Interviewer: The target is a DUF1893 domain-containing protein from an Oscillospiraceae bacterium: MSVNLTKAREILAGGGFTFAAFNGETALTDDRRGVKPLLDILDRGETLRGFSAADKVVGKAAAFLYVLLDVNEIYADVISGHALSVLEEHNVHAEYSVLTEAVKNRAGTGFCPMETAVLGENVPESALEKIRAEIIELSRNKN

The starting binder is a nanobody, numbered sequentially along its chain: QVQLVESGGGLVQPGRSLRLSCAASGYDISENRVAWYRQAPGKQRELVASISSRGFTEYADSVKGRFTISRDNGKNTVYLQMNSLKPEDTAVYYCNVGVGRYWGQGTQVTVSS

Predicted starting complex, target first:
């Protein structure tokens, strides 16, 4: 485990964060669930090049966003097998504590809607379109 | 003041080749993902090819084996080599950086006998 990844994991563990990243100089943090932290970085026109990231939960959608953000490496508390495959295919080094088949919905009855939305995708740019569409759909279906 | 200038388009016969170039200024392509998209009349813009900062490439199924994306970091330029051109490749081709943030003006490719 690199020095930057070790630091990112310490930051993640030390706060109420869902996401932390470190490049040797700058630390980024976010406490929002899902892909919103990554999508916001992308929407600002920024990258994670040079950063090691630590994340609580990495599903396939987050994996595609990490690839598009050009992250150096990641650690996940929980990673889906689908996410791990995306990261490996794009040569992003991933470490994790727990490997799961897929990220589950809140009720535990099936896959998380975001995981389902990108399950058939293999191209990062195409997956991004599906991710944005699913974010809009989820905001409409508040309970 | 990011500028992307595409060049190399034209009218060619089926089976011929073209090489598109995208010269960038105000943006360092060596640190970023770069993509070629195309848009035919009446169709949505679609990804053709992308190349990551680390050199990993992606291609649309319709162009795999015929098109090659590459870059020359010393010239801050991205290329699309298009071989075995078909009429269905007729489109305006756009260079893109910043994952949809910055676009060139486009260069027309017309494949017709």

Designer: Every structure and every effect on binding here is a computed prediction, not a measurement.

Interviewer: Does R101G in the binder's CDR3 damage the interface?

Designer: Yes, predicted binding suffers, so the starting design stays as the template. Arg101 hydrogen-bonds to the backbone of target Asp43 and Arg44 and rests against Arg44 and Gly45. Glycine has no side chain to offer, and the variant cannot be placed with confidence.

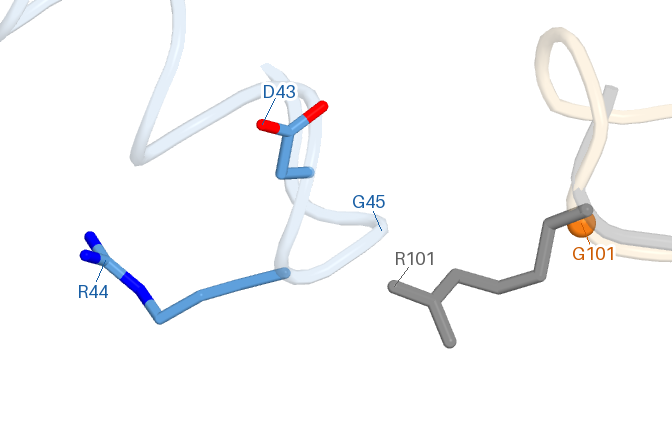
R101G is laid onto the earlier design's pose, with the old side chain gray, the new residue orange, and target Asp43, Arg44 and Gly45 blue. These views use one predicted model apiece and draw its polar contacts as dashes; the description keeps to bonds found in a majority of the models.

Interviewer: Does V99F, also in CDR3, make a better or a worse binder?

Designer: A worse one, by prediction. Val99 sits against Leu42 and Leu68, both in target helices. Phenylalanine is also hydrophobic but may be too bulky, though its placement is uncertain.

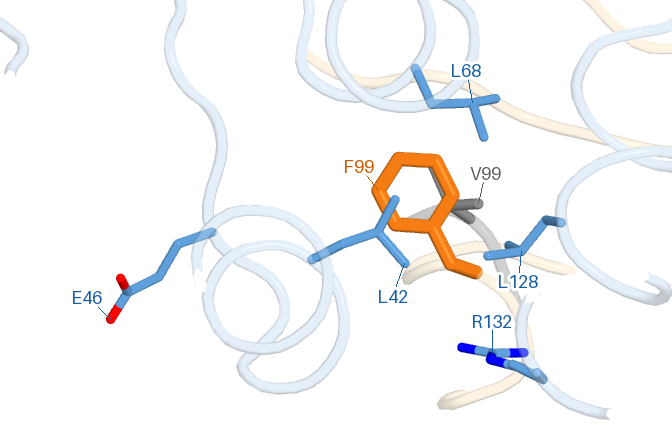
V99F is shown with target Leu42, Leu68 and Leu128.

Interviewer: Any binding benefit from V99Q?

Designer: None; it is a predicted liability. No reliable pose emerges, but a polar amide is probably a poor substitute for valine against the two target leucines.

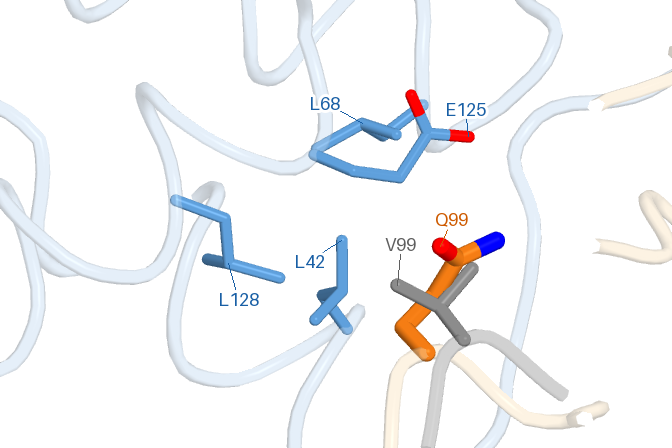
V99Q is shown with target Leu42, Leu68, Glu125 and Leu128.

Interviewer: Does R54Q in CDR2 tend to improve or spoil binding?

Designer: It is expected to spoil it. Arg54 hydrogen-bonds to the backbone of target loop residues Val71 and Asn91. The shorter glutamine may not reach both, although its contacts are unresolved.

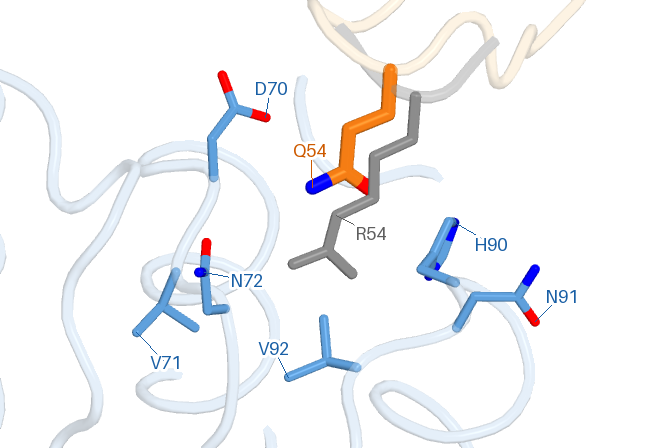
R54Q is shown with target Asp70, Val71 and Asn91.

Interviewer: Does R101T harm the interface?

Designer: No, predicted binding holds, and the template is unchanged. The pose is uncertain, but threonine can hardly match arginine's reach to the target backbone. Those bonds may therefore be dispensable, with glycine suffering for another reason, perhaps added flexibility.

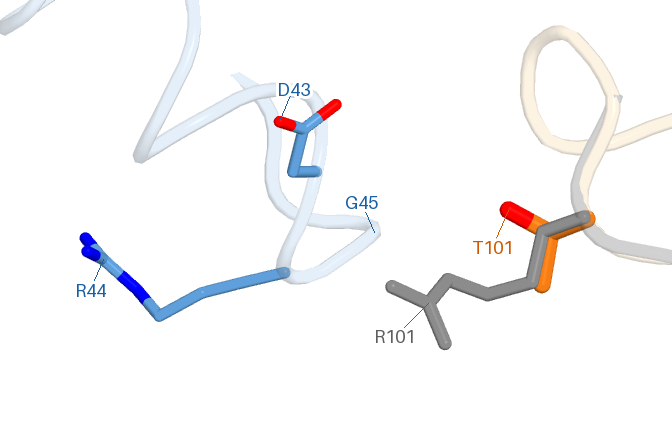
R101T is shown with target Asp43, Arg44 and Gly45.

Interviewer: Is the binder better or worse with R54E?

Designer: Worse, as modelled, and without a dependable pose. Glutamate cannot donate arginine's hydrogen bonds to the target backbone, and its charge may be unwelcome near target Asp70.

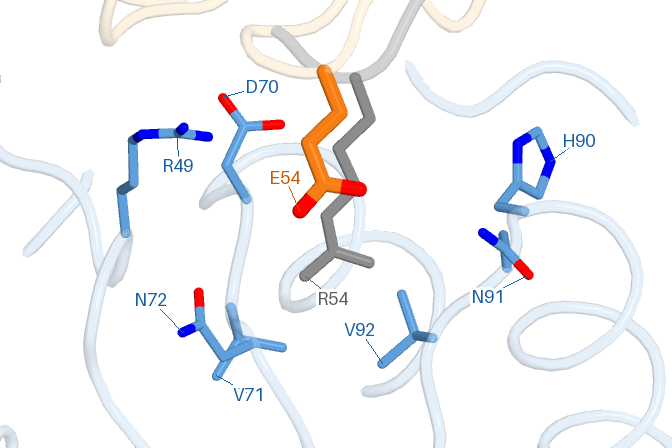
R54E is shown with target Arg49, Asp70, Val71 and Asn91.

Interviewer: Is anything gained from E31D in CDR1?

Designer: No predicted benefit and no harm, so it is not kept. Glu31 lies against target Arg49 and hydrogen-bonds to it through the binder backbone. Aspartate preserves the charge and could make that bond too, but its position is not established.

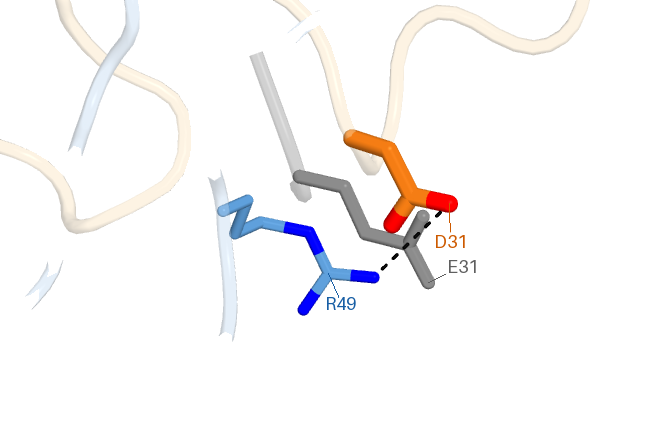
E31D is shown with target Arg49.

Interviewer: Does E31R improve binding or spoil it?

Designer: It improves predicted binding and joins the template. Arg31 keeps the backbone hydrogen bond to target Arg49, but brings two positive charges close together, while binder Arg101 loses its bond to target Arg44. These contacts do not explain the gain.

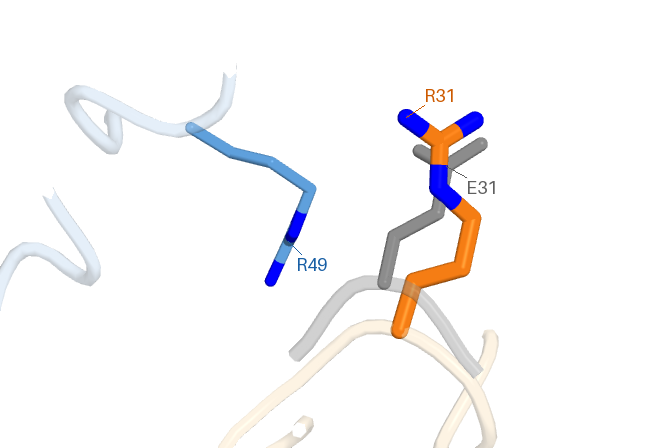
E31R is shown with target Arg49.

Interviewer: On this new template, does V99F damage the interface?

Designer: Yes, predicted binding suffers badly. Valine still meets target Leu42 and Leu68, and the phenylalanine variant again has no trustworthy pose, consistent with limited room for a ring.

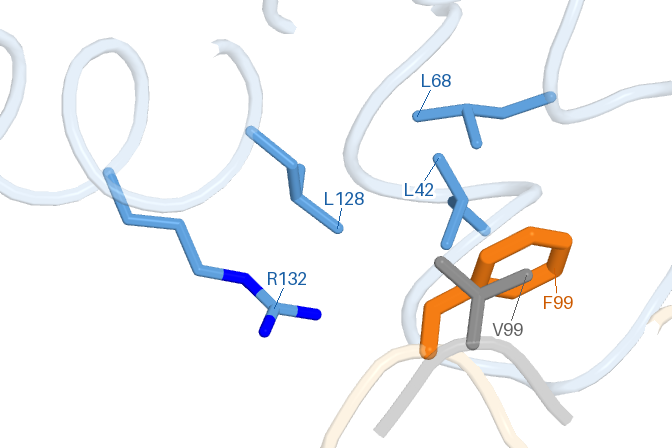
V99F is shown with target Leu42, Leu68, Leu128 and Arg132.

Interviewer: Does R31V/R54E give a better or a worse binder?

Designer: A far worse one, by prediction, with no clear placement. In the template, Arg31 bonds through its backbone to target Arg49, and Arg54 now has a salt bridge to target Asp70 alongside its bonds to the target backbone. Reversing that charge plausibly hurts, as before, but this trial cannot separate the two replacements.

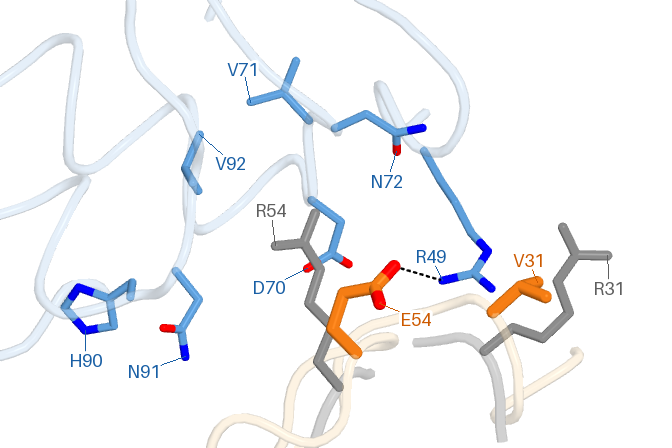
R31V/R54E is shown with target Arg49, Asp70, Val71 and Asn91.

Interviewer: Any benefit from E58S in CDR2?

Designer: Yes, a predicted benefit, and it is carried forward. Glu58 hydrogen-bonds to target His90 and leans on Val123 and Pro124, whereas serine only grazes them. Binder Arg54 also loses its bond to target Asn91. However, the binder's framework gains contacts, Tyr37 with target Glu125 and Leu47 with target Val123, so a shorter side chain may let it settle closer.

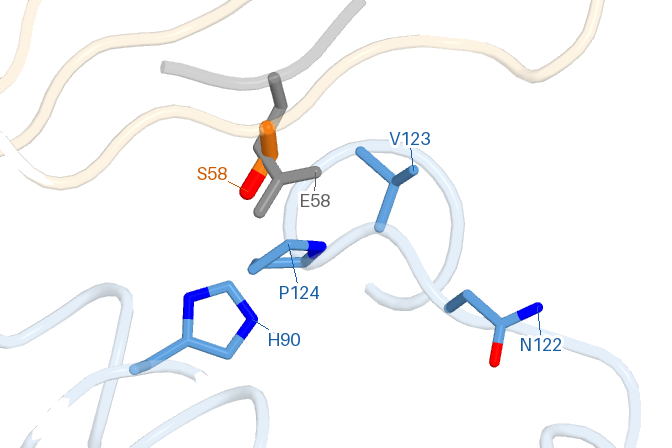
E58S is shown with target His90, Val123 and Pro124.

Interviewer: Does S50F/F56M, both in CDR2, tend to help or hinder binding?

Designer: It is expected to hinder it severely. Ser50's hydrogen bond to target Glu125 disappears, and Phe50 lies against target His90 instead. Met56 keeps Phe56's contact with target Asn91 and adds His90, while binder Arg54 regains its Asn91 bond. Depriving Glu125 of a polar partner may outweigh those gains, but neither replacement is isolated.

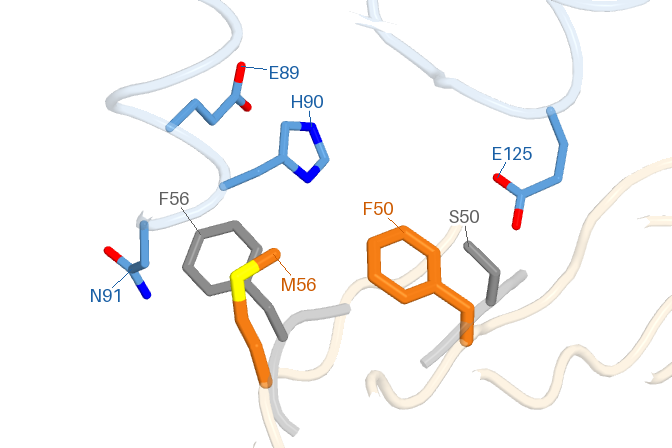
S50F/F56M is shown with target His90, Asn91 and Glu125.

Interviewer: Does V99Y hurt the interface?

Designer: Yes, computed binding falls sharply. Tyrosine's contacts cannot be assigned, but like phenylalanine it probably needs more space than valine occupies beside target Leu42 and Leu68.

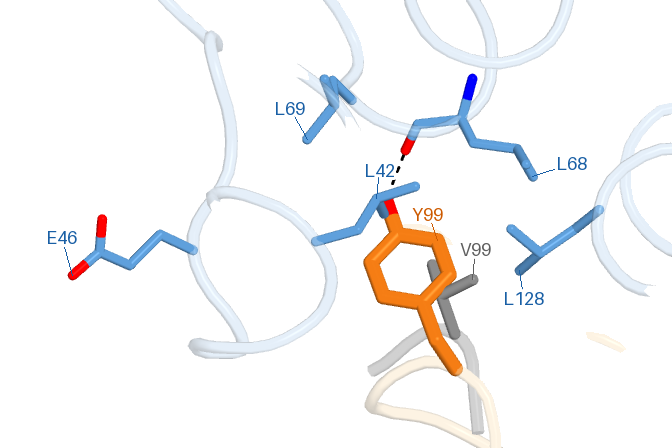
V99Y is shown with target Leu42, Leu68, Leu69 and Leu128.

Interviewer: Does N32E in CDR1 leave the binder better or worse?

Designer: Better, as modelled, and it enters the template. Both asparagine and glutamate only brush target Arg49, so direct contacts offer no explanation. A negative charge near that arginine and binder Arg31 might help, but that is an inference.

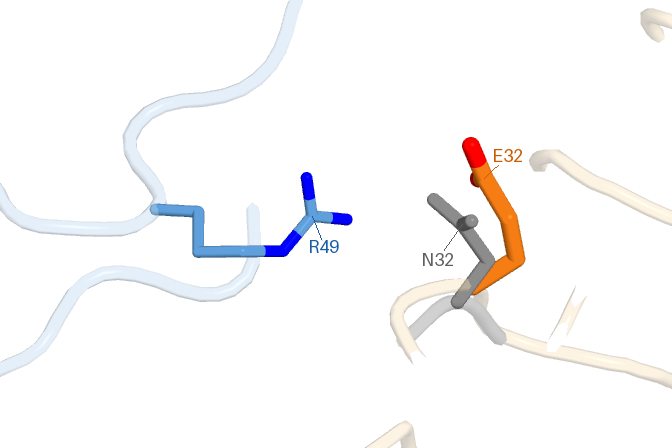
N32E is shown with target Arg49.

Interviewer: Any binding benefit from F56I/S58D?

Designer: Yes, a predicted gain, and both replacements are kept. Ile56 rests on target His90, where Phe56 rested on Asn91. Unlike serine, Asp58 hydrogen-bonds to target His90 and fits against it, Val123 and Pro124. Binder Arg54 also recovers its bonds to the backbone of target Val71 and Asn91. Aspartate may supply glutamate's chemistry at a more suitable length, though the credit belongs to the pair.

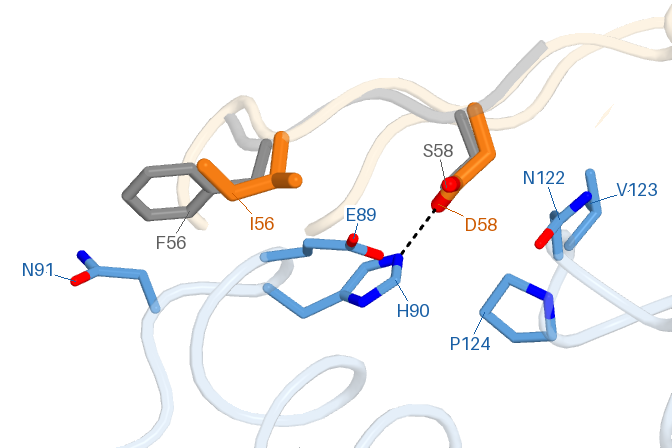
F56I/S58D is shown with target His90, Asn91, Val123 and Pro124.

Interviewer: Does V99K/R101Y tend to improve or spoil binding?

Designer: It is predicted to spoil it badly, leaving no convincing pose. In the template, Val99 contacts the target leucines and Arg101 bonds to the backbone of target Gly45. A charged lysine seems ill suited to that hydrophobic patch, but tyrosine may share the blame.

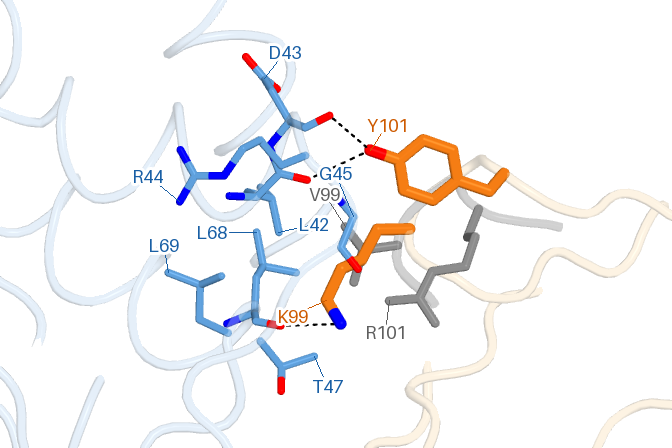
V99K/R101Y is shown with target Leu42, Arg44, Gly45 and Leu68.

Interviewer: Does S50N damage the interface?

Designer: Yes, modelled binding suffers greatly. Asparagine keeps serine's hydrogen bond to target Glu125 and even presses against that residue. Yet binder Asp58 loses contact with target Pro124, and binder Arg101 loses its bond to target Gly45. The extra bulk may nudge the binder out of position.

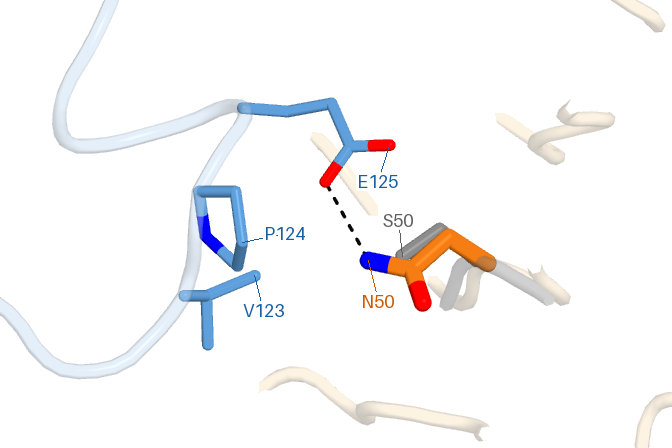
S50N is shown with target Val123, Pro124 and Glu125.

Interviewer: Does R31A make a better or a worse binder?

Designer: Neither; predicted binding stays comparable, and the template keeps Arg31. Alanine retains both the backbone hydrogen bond and the contact with target Arg49, suggesting that a long side chain is unnecessary here.

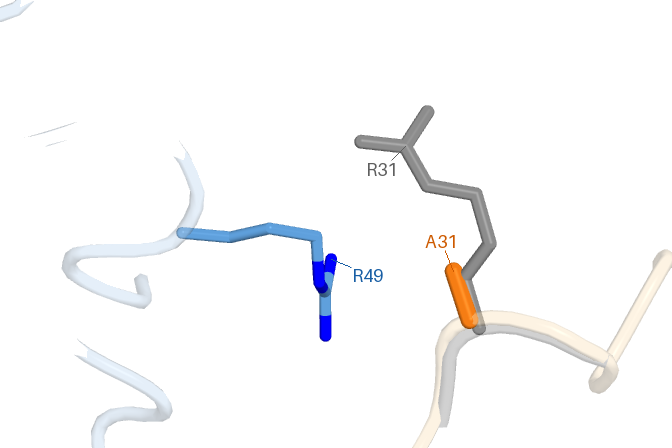
R31A is shown with target Arg49.

Interviewer: Which design is best overall?

Designer: The one carrying E31R/N32E/F56I/E58D relative to the start. Its predicted binding is far better, and its interface is modelled with confidence: QVQLVESGGGLVQPGRSLRLSCAASGYDISRERVAWYRQAPGKQRELVASISSRGITDYADSVKGRFTISRDNGKNTVYLQMNSLKPEDTAVYYCNVGVGRYWGQGTQVTVSS

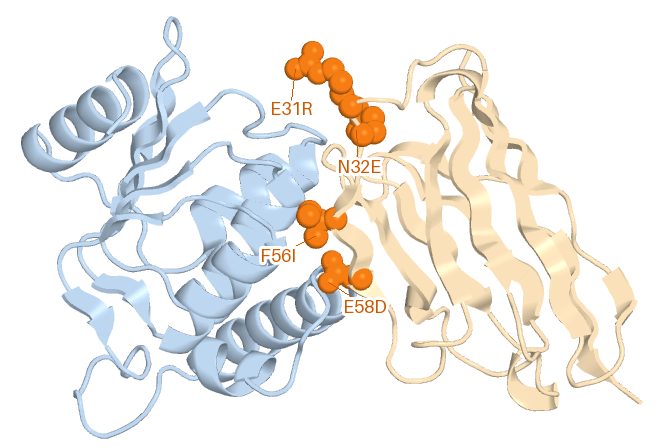
The final complex has the target in pale blue and the binder in pale orange, with the E31R/N32E/F56I/E58D side chains as orange spheres.

Interviewer: What does this target want from a binder?

Designer: The predictions favor a compact hydrophobic residue at binder position 99, where valine meets target Leu42 and Leu68. They favor arginine at 54, pairing with target Asp70 and bonding to the backbone of Val71 and Asn91, and a small hydrogen-bond donor, serine, at 50 facing target Glu125. Around target His90, they favor isoleucine at 56 together with a short acid at 58.

The modelled interface also includes binder Arg33, salt-bridged to target Glu125, binder Tyr37 and Leu47 against that same glutamate, and binder Ser53 bonded to target Asp70, although no trial varies them. Binder position 31 bonds to target Arg49 through its backbone and accepts arginine or alanine, with glutamate favored beside it at 32. Position 101 tolerates threonine in the starting design.

The predictions argue against aromatic or long polar side chains at 99, glutamine or glutamate at 54, extra bulk at 50, and glycine at 101.